# Reading mutations in a nanobody designed against ribonuclease VapC

The target is the bacterial ribonuclease VapC: MIHLDTSVLVDALTGPRRSARALRRAIEQGERILLSTLVVYEWLRGPRSDEELAAQEALFPRESAVAFGREEAALAATLYRAVRRPRGREIDLAVAACAITHGAQFWTLNSEDFRDVPELALFAPGGA

The starting nanobody, numbered sequentially along its chain: EVQLVESGGGLVQAGGSLRLSCAASGSISSFLFAGWYRQAPGKQRVVVASIRSDGITFYSNSVKGRFTISRDNAKNTVYLQMNSLKPEDTAVYYCWLFDVDFENYWGQGTQVTVSS

The predicted pose of the binder on its target:
Amino acid sequence: MIHLDTSVLVDALTGPRRSARALRRAIEQGERILLSTLVVYEWLRGPRSDEELAAQEALFPRESAVAFGREEAALAATLYRAVRRPRGREIDLAVAACAITHGAQFWTLNSEDFRDVPELALFAPGGA
Amino acid sequence: EVQLVESGGGLVQAGGSLRLSCAASGSISSFLFAGWYRQAPGKQRVVVASIRSDGITFYSNSVKGRFTISRDNAKNTVYLQMNSLKPEDTAVYYCWLFDVDFENYWGQGTQVTVSS
């Protein structure tokens, strides 16, 4: 089970789509891919074309997104107090909390920004 | 190049049924997803139903229990059985295919009109 960060979703579906091959492999291997409603929020507030929105809805319909609920809120607050430099990372820590509460590996292009997050398992796509 | 051709749309009274078909000119066995979107005038295209290459299905909440997606790989065809149709189901229905290279292919659309 893999929870996508917004960075991977954007990098897979927009521009040169550099993450598309790795995402395809994960899907073909039968991996369950999660988006939280926070990732959906970040995706939709950005400059997306109709084709990019269609691709996102085909792969990861908004109706299937996992909620940021009471457990995630409590954990996100704990993570905020635990990391050294939490300021400006509020959404990142909330998304990480969603991955942790679902027992998912977290897939991000910004893995260095998450190495200090306790209990977060980072996903490393095979072969770069 | 894959080309998609929809058929089966039309005018139907509320409570009626239609079956949409989508024939692919190329091989659809190389797709990740196939399915149906719909678009009402002035609205965005929204997913109605999809089927993954391994047979896993998705239905939007607005159509669950009323619509059924299926595929026939031998005919390169995707079907949408639409039962208990409502006026709010009125839209242009698009077949789509999302291939292994993350490219979208769209049909030209077929009009479905549900009269009260």
């Amino acid at each position: 089970m893999i929870h996508l960060d917004t960075s991977v979703l954007v990098d897979a579906l927009t521009g040169p789509r550099r993450s598309a091959r790795a995402l395809r492999r994960a899907i073909e291997q039968g991996e369950r891919i999660l988006l939280s409603t926070l990732v959906v929020y970040e995706w939709l507030r950005g400059p997306r074309s109709d084709e990019e929105l269609a691709a996102q809805e085909a792969l990861f319909p908004r109706e299937s997104a996992v909620a940021f609920g009471r457990e995630e809120a409590a954990l996100a607050a704990t993570l905020y107090r635990a990391v050294r430099r939490p300021r400006g990372r509020e959404i990142d820590l909330a998304v990480a909390a969603c991955a942790i509460t679902h027992g998912a590996q977290f897939w991000t292009l910004n893995s260095e920004d998450f190495r200090d997050v306790p209990e977060l398992a980072l996903f490393a796509p095979g072969g770069a | 190049e894959v080309q998609l051709v929809e058929s089966g749309g039309g005018l139907v009274q509320a409570g009626g049924s239609l079956r949409l078909s989508c024939a692919a000119s190329g091989s659809i066995s190389s797709f990740l997803f196939a399915g149906w979107y719909r678009q009402a005038p002035g609205k965005q295209r929204v997913v109605v139903a999809s089927i993954r290459s391994d047979g896993i299905t998705f239905y939007s909440n607005s159509v669950k229990g009323r619509f059924t997606i299926s595929r026939d790989n031998a005919k390169n065809t995707v079907y949408l059985q639409m039962n208990s149709l409502k006026p709010e189901d009125t839209a242009v229905y698009y077949c789509w295919l999302f291939d292994v290279d993350f490219e979208n292919y769209w049909g030209q659309g077929t009009q479905v009109t549900v009269s009260s």

All structures and binding effects described here are computed predictions, not measurements.

## Phe58→His

How does Phe58→His, in the binder's CDR2, rate as a change to binding? It is predicted to be neutral. Phenylalanine rests against the target's Pro61, and histidine does the same. Flat rings often stack well on proline, so either ring may serve here. The starting sequence remains the working design.

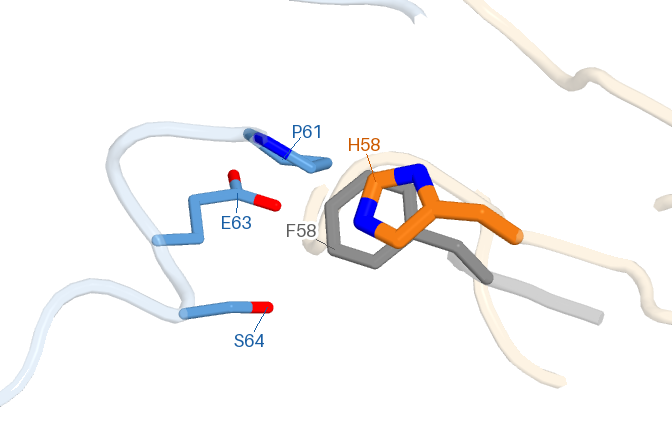
Phe58→His beside Pro61, Glu63 and Ser64, with the old side chain in gray, the new one in orange and target residues in blue. In every panel, a dashed line is a polar contact in that particular model; the discussion ignores those that don't recur across predictions.

## Phe102→Leu

What verdict describes the predicted effect of Phe102→Leu, in CDR3? Decline. The binder's Phe102 lies against the target's Leu13, Ala20, Leu23, Arg24 and Leu59, a mostly hydrophobic patch of helical residues. The variant cannot be placed reliably on the target, so its contacts are unknown, but leucine may be too small to cover this patch. Phe102 stays.

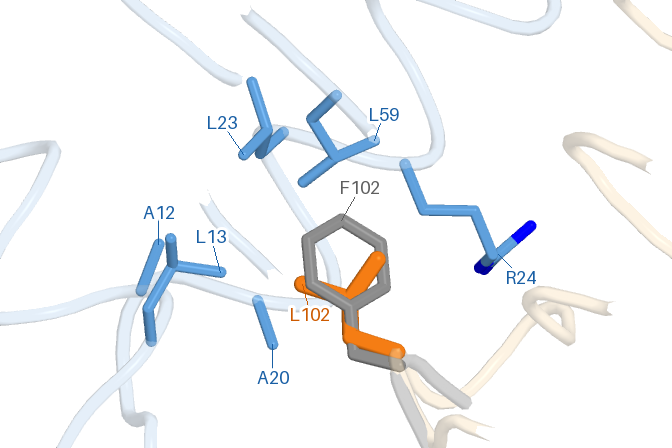
Phe102→Leu among the target's Leu13, Ala20, Leu23, Arg24 and Leu59.

## Val100→Leu + Glu103→Arg

What is the net effect of making Val100→Leu + Glu103→Arg in CDR3? A predicted gain in binding. Leu100 keeps both of valine's contacts with the target's Arg24: packing and a backbone hydrogen bond. Glu103 forms a salt bridge with the target's Arg17 but sits near the negative Glu51, whereas Arg103 lies against Arg17 despite their shared positive charge. Elsewhere, the binder's Trp106 gains a hydrogen bond to Glu51, and its Leu32 loses contact with the target's Arg24 and Glu28.

Relief of repulsion near Glu51 may help, as may the larger side chain at 100, but the two effects cannot be separated. Both mutations enter the working design.

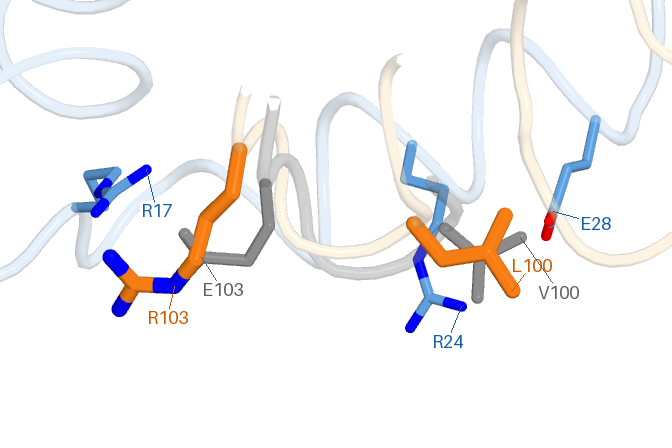
Val100→Leu + Glu103→Arg with the target's Arg17, Arg24 and Glu28.

## Phe98→Ile + Arg103→Glu

Will Phe98→Ile + Arg103→Glu, both in CDR3, let the binder engage the target more strongly? No, far less strongly, according to the prediction. In the working design, Phe98 covers the target's Ala55, Ala58 and Leu59, while Arg103 meets its Arg17. The variant yields no dependable bound structure. Isoleucine may fail to span the surface under the ring, and glutamate may restore the repulsion near the target's Glu51, but neither can be blamed alone. Neither is kept.

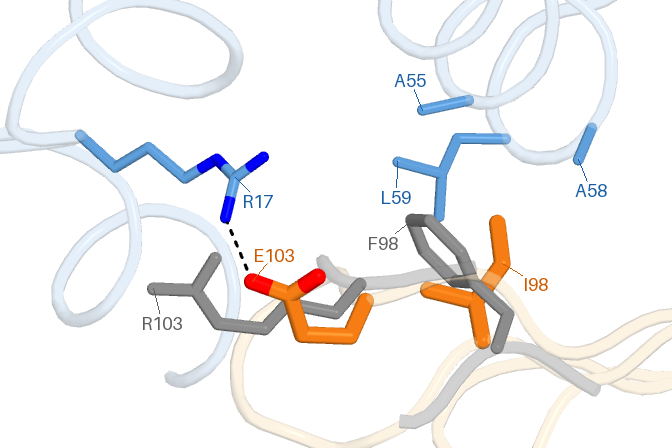
Phe98→Ile + Arg103→Glu with the target's Arg17, Ala55, Ala58 and Leu59.

## Phe98→Met + Phe102→Tyr

Is Phe98→Met + Phe102→Tyr a gain-of-affinity pair? No, it reduces predicted affinity. Met98 still reaches the target's Ala55 and Leu59 but misses Ala58. Tyr102 retains the target's Leu13, Ala20, Leu23 and Leu59, and exchanges packing on Arg24 for hydrogen bonds to the backbone of Ala20 and Arg24.

Burying a hydroxyl costs it its bonds to water, so the new bonds may not repay the lost packing. Either mutation could be responsible, and both phenylalanines remain.

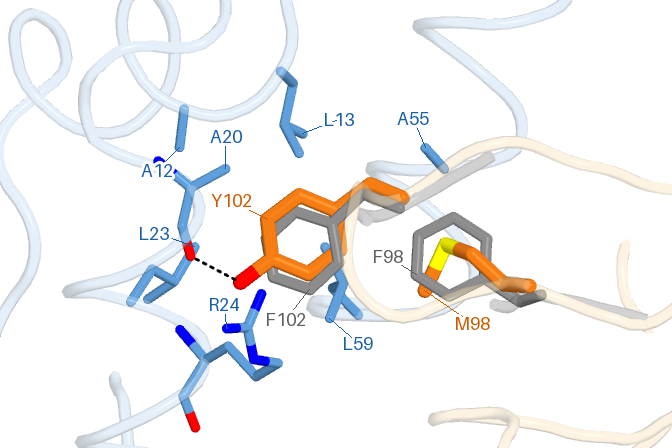
Phe98→Met + Phe102→Tyr among the target's Leu13, Ala20, Leu23, Arg24, Ala55 and Leu59.

## Asn104→Ser

How should we rate Asn104→Ser, in CDR3? It is predicted to be very harmful. The binder's Asn104 hydrogen-bonds to both the backbone and the side chain of the target's Glu51. With serine, the binder's placement becomes uncertain. A short hydroxyl side chain probably cannot reproduce the amide's two bonds, and the working design keeps Asn104.

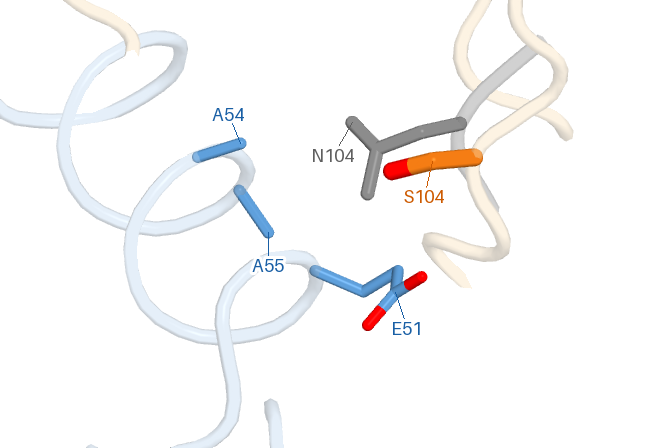
Asn104→Ser near the target's Glu51, Ala54 and Ala55.

## Phe58→Tyr

What is the expected consequence of Phe58→Tyr for binding? Improvement. The CDR2 ring still sits on the target's Pro61, and its new hydroxyl forms a hydrogen bond with the target's Glu63. Adding a polar contact while preserving the packing is the likely source of the gain. Tyr58 joins the working design.

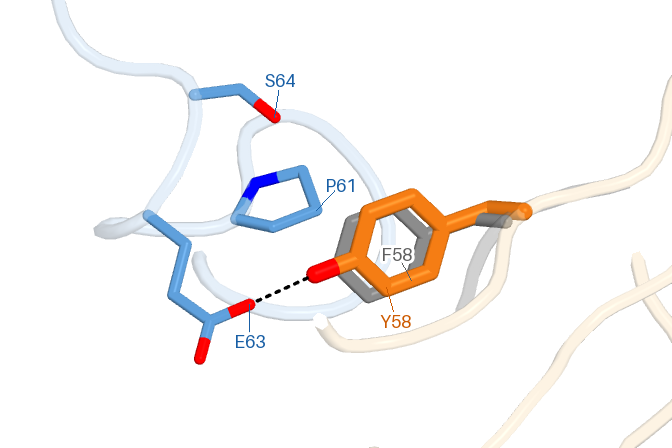
Phe58→Tyr beside the target's Pro61, Glu63 and Ser64.

## Phe33→Ile

On balance, what happens when the working design takes Phe33→Ile in CDR1? A large loss in computed binding. Phe33 only grazes the target's Ala58 and Leu59, while isoleucine packs against Leu59. The binder's Leu32 also gains contact with the target's Arg24 and Ile27, and the binder's Arg52 hydrogen-bonds to the Ile27 backbone. Meanwhile, Trp106 loses its bond to the target's Glu51, and the charge of Arg103 is no longer close to the target's Arg17.

These contacts do not readily explain so large a loss, though their spread suggests that the binder shifts as a whole. Phe33 is retained.

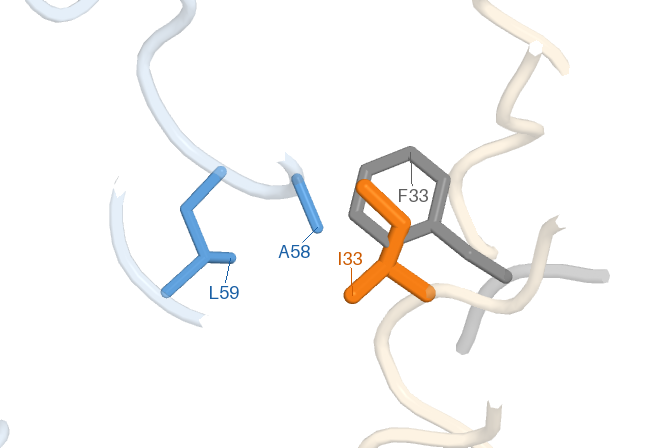
Phe33→Ile next to the target's Ala58 and Leu59.

## Tyr58→Leu

Will Tyr58→Leu give the binder a firmer hold? No, the modelled hold is much weaker. Tyrosine engages the target's Pro61 and Glu63, but leucine makes no lasting contact. Since phenylalanine, histidine and tyrosine all reach Pro61, this position seems to need a flat ring more than hydrophobicity alone. Tyr58 stays.

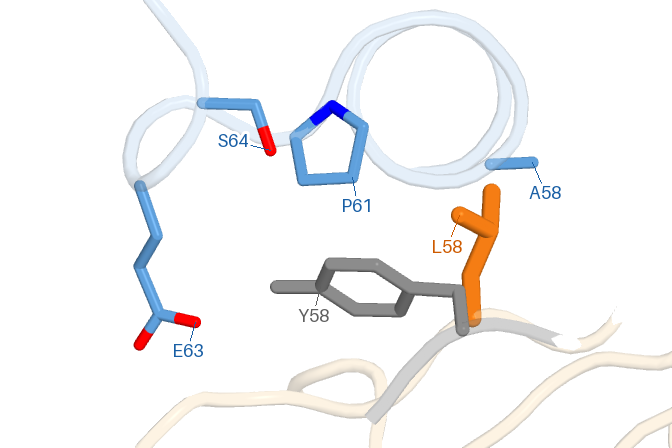
Tyr58→Leu with the target's Ala58, Pro61, Glu63 and Ser64.

## Asn104→Ser, revisited

Does Asn104→Ser raise affinity now that the working design carries Tyr58? No, predicted affinity falls sharply. Serine merely brushes the target's Glu51, where asparagine makes two hydrogen bonds. The binder's Phe98 also loses the target's Ala58, and the binder's Asp101 loses a backbone hydrogen bond to the target's Arg17. Asn104 may therefore help position the rest of CDR3, and it is kept.

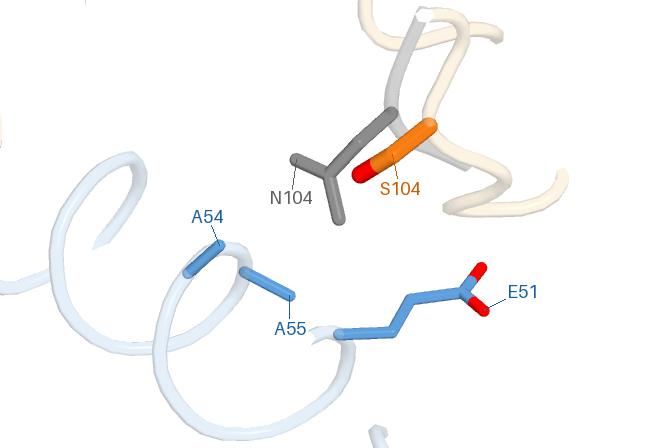
Asn104→Ser alongside the target's Glu51, Ala54 and Ala55.

## Leu32→Phe + Asn104→Ser

How does Leu32→Phe + Asn104→Ser rate as a modification? Harmful, by the prediction. In CDR1, Leu32 only skims the target's Leu59, whereas Phe32 settles against its Arg24, Ile27 and Glu28. Ser104 trades asparagine's hydrogen bonds for faint contact with the target's Glu51 and Ala55. Three other binder-to-target contacts disappear: Phe98 to Ala58, Asp101 to Arg17 and Trp106 to Glu51.

The loss is smaller than with Asn104→Ser alone, which suggests that Phe32 partly compensates, although it is not tested by itself. Neither mutation is carried forward.

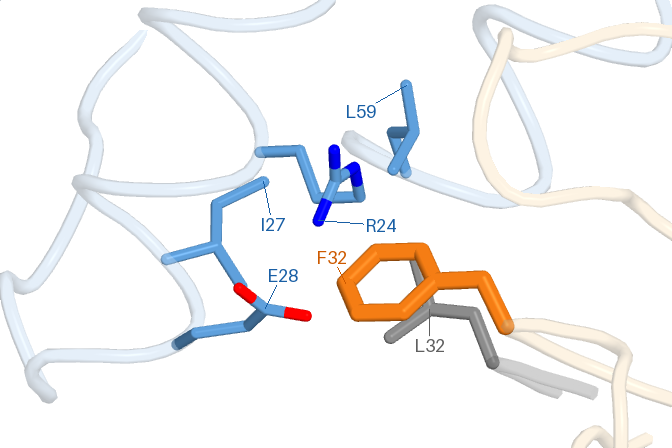
Leu32→Phe with the target's Arg24, Ile27, Glu28 and Leu59.

## Phe98→Pro

Which word sums up the predicted effect of Phe98→Pro? Decline, and a steep one. The mutation removes the ring that covers the target's Ala55, Ala58 and Leu59, and no trustworthy complex emerges. Proline also restricts the backbone and lacks an amide hydrogen, so it may distort CDR3 as well. The working design keeps Phe98.

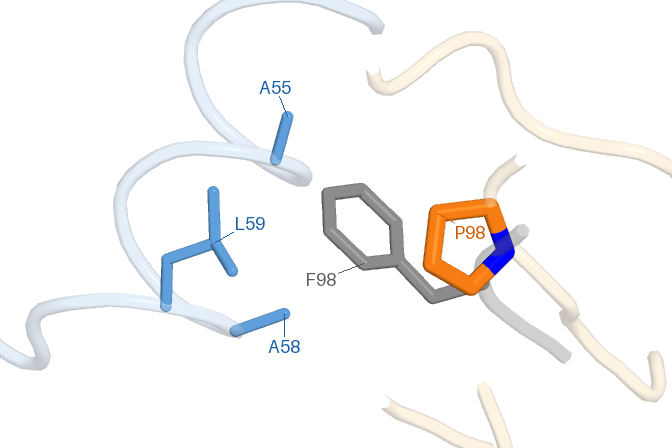
Phe98→Pro facing the target's Ala55, Ala58 and Leu59.

## Leu100→Asp

What is the net result of putting Leu100→Asp into the working design? A large predicted loss in binding. Leu100 lies along the target's Arg24 and makes a backbone hydrogen bond to it, while the aspartate variant has no well-defined binding position. One might expect an acid to pair with arginine, but valine and leucine both pack here, which suggests that nonpolar contact matters more. The target's nearby Glu28 might also repel aspartate. Leu100 remains.

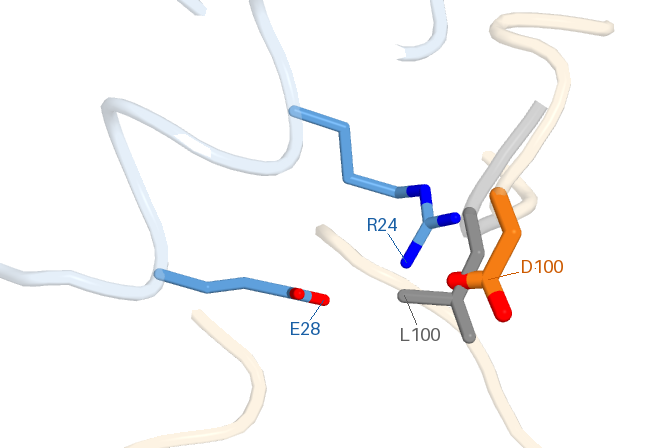
Leu100→Asp near the target's Arg24 and Glu28.

## Phe102→Leu, revisited

Will Phe102→Leu let the present working design bind more strongly? No, it is expected to bind far less strongly. Leucine reaches the target's Leu13 and Ala20 but gives up phenylalanine's contacts with Leu23, Arg24 and Leu59. The binder's Phe98 also loses the target's Ala58, and Asn104 loses its bond to the target's Glu51 side chain. This supports the idea that the patch needs a broad ring, and Phe102 stays.

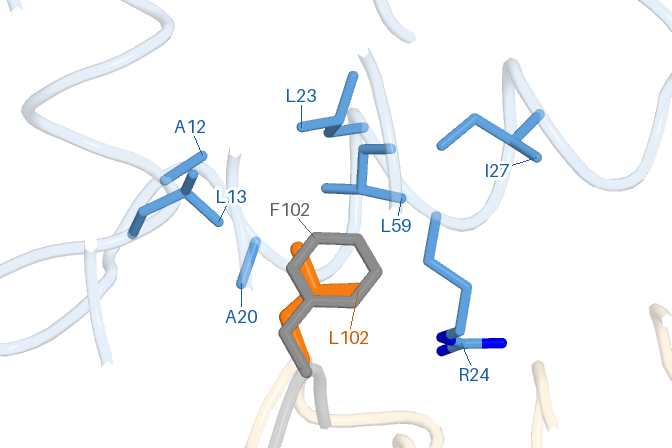
Phe102→Leu among the target's Leu13, Ala20, Leu23, Arg24, Ile27 and Leu59.

## Ser53→Asn

Is Ser53→Asn, in CDR2, a gain-of-affinity mutation? Yes, predicted affinity improves. Neither serine nor asparagine touches the target consistently, and the binder's Asp101 loses its backbone hydrogen bond to the target's Arg17. The contacts leave this gain unexplained. Asn53 enters the working design.

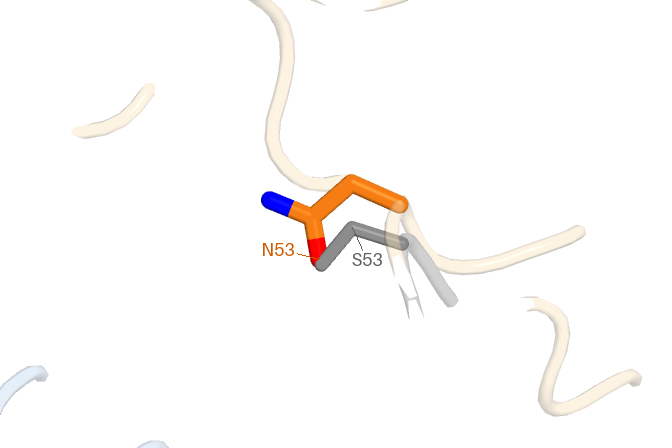
Ser53→Asn, with no target residue close enough to be drawn.

## What VapC asks of a binder

The best design overall carries Ser53→Asn + Phe58→Tyr + Val100→Leu + Glu103→Arg. It is predicted to bind far better than the starting nanobody, and its interface is modelled with moderate confidence.

Its sequence: EVQLVESGGGLVQAGGSLRLSCAASGSISSFLFAGWYRQAPGKQRVVVASIRNDGITYYSNSVKGRFTISRDNAKNTVYLQMNSLKPEDTAVYYCWLFDLDFRNYWGQGTQVTVSS

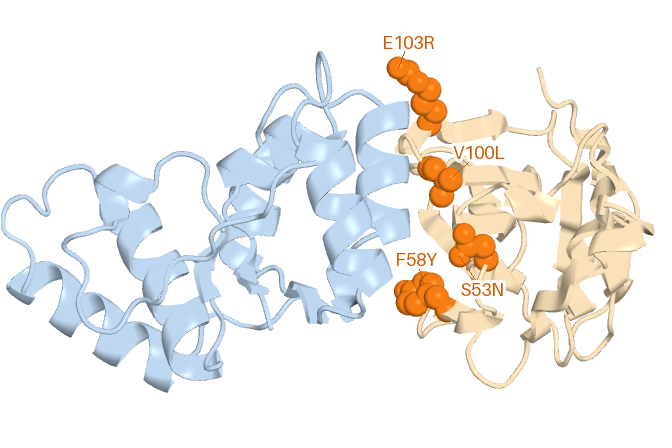
The whole final complex, with the target in pale blue, the binder in pale orange and the side chains that differ from the start as orange spheres.

The predictions favor a CDR3 that lays broad nonpolar side chains on the target's helices: Phe102 on the patch around Leu13, Leu23 and Leu59, Phe98 across Ala55, Ala58 and Leu59, and Leu100 along Arg24. Leu100 and Arg103 are supported as a pair, without separate credit for their gain. Among polar contacts, the predictions favor Asn104 bonded to the target's Glu51, and a ring at binder position 58 over the target's Pro61, preferably tyrosine to reach Glu63.

The binder's framework completes the interface, with Tyr37 and Trp106 on the target's Ala54, Trp96 on its Ala58 and Asn61 at its Glu63, though no variant tests these positions. The binder's Phe33 and Asn53 are also favored, despite little or no direct contact.

The predictions argue against leucine at binder positions 58 and 102, isoleucine at 33, proline at 98, aspartate at 100 and serine at 104. They suggest that a new contact is most useful when the existing packing and the hydrogen bonds to the target's Glu51 stay intact.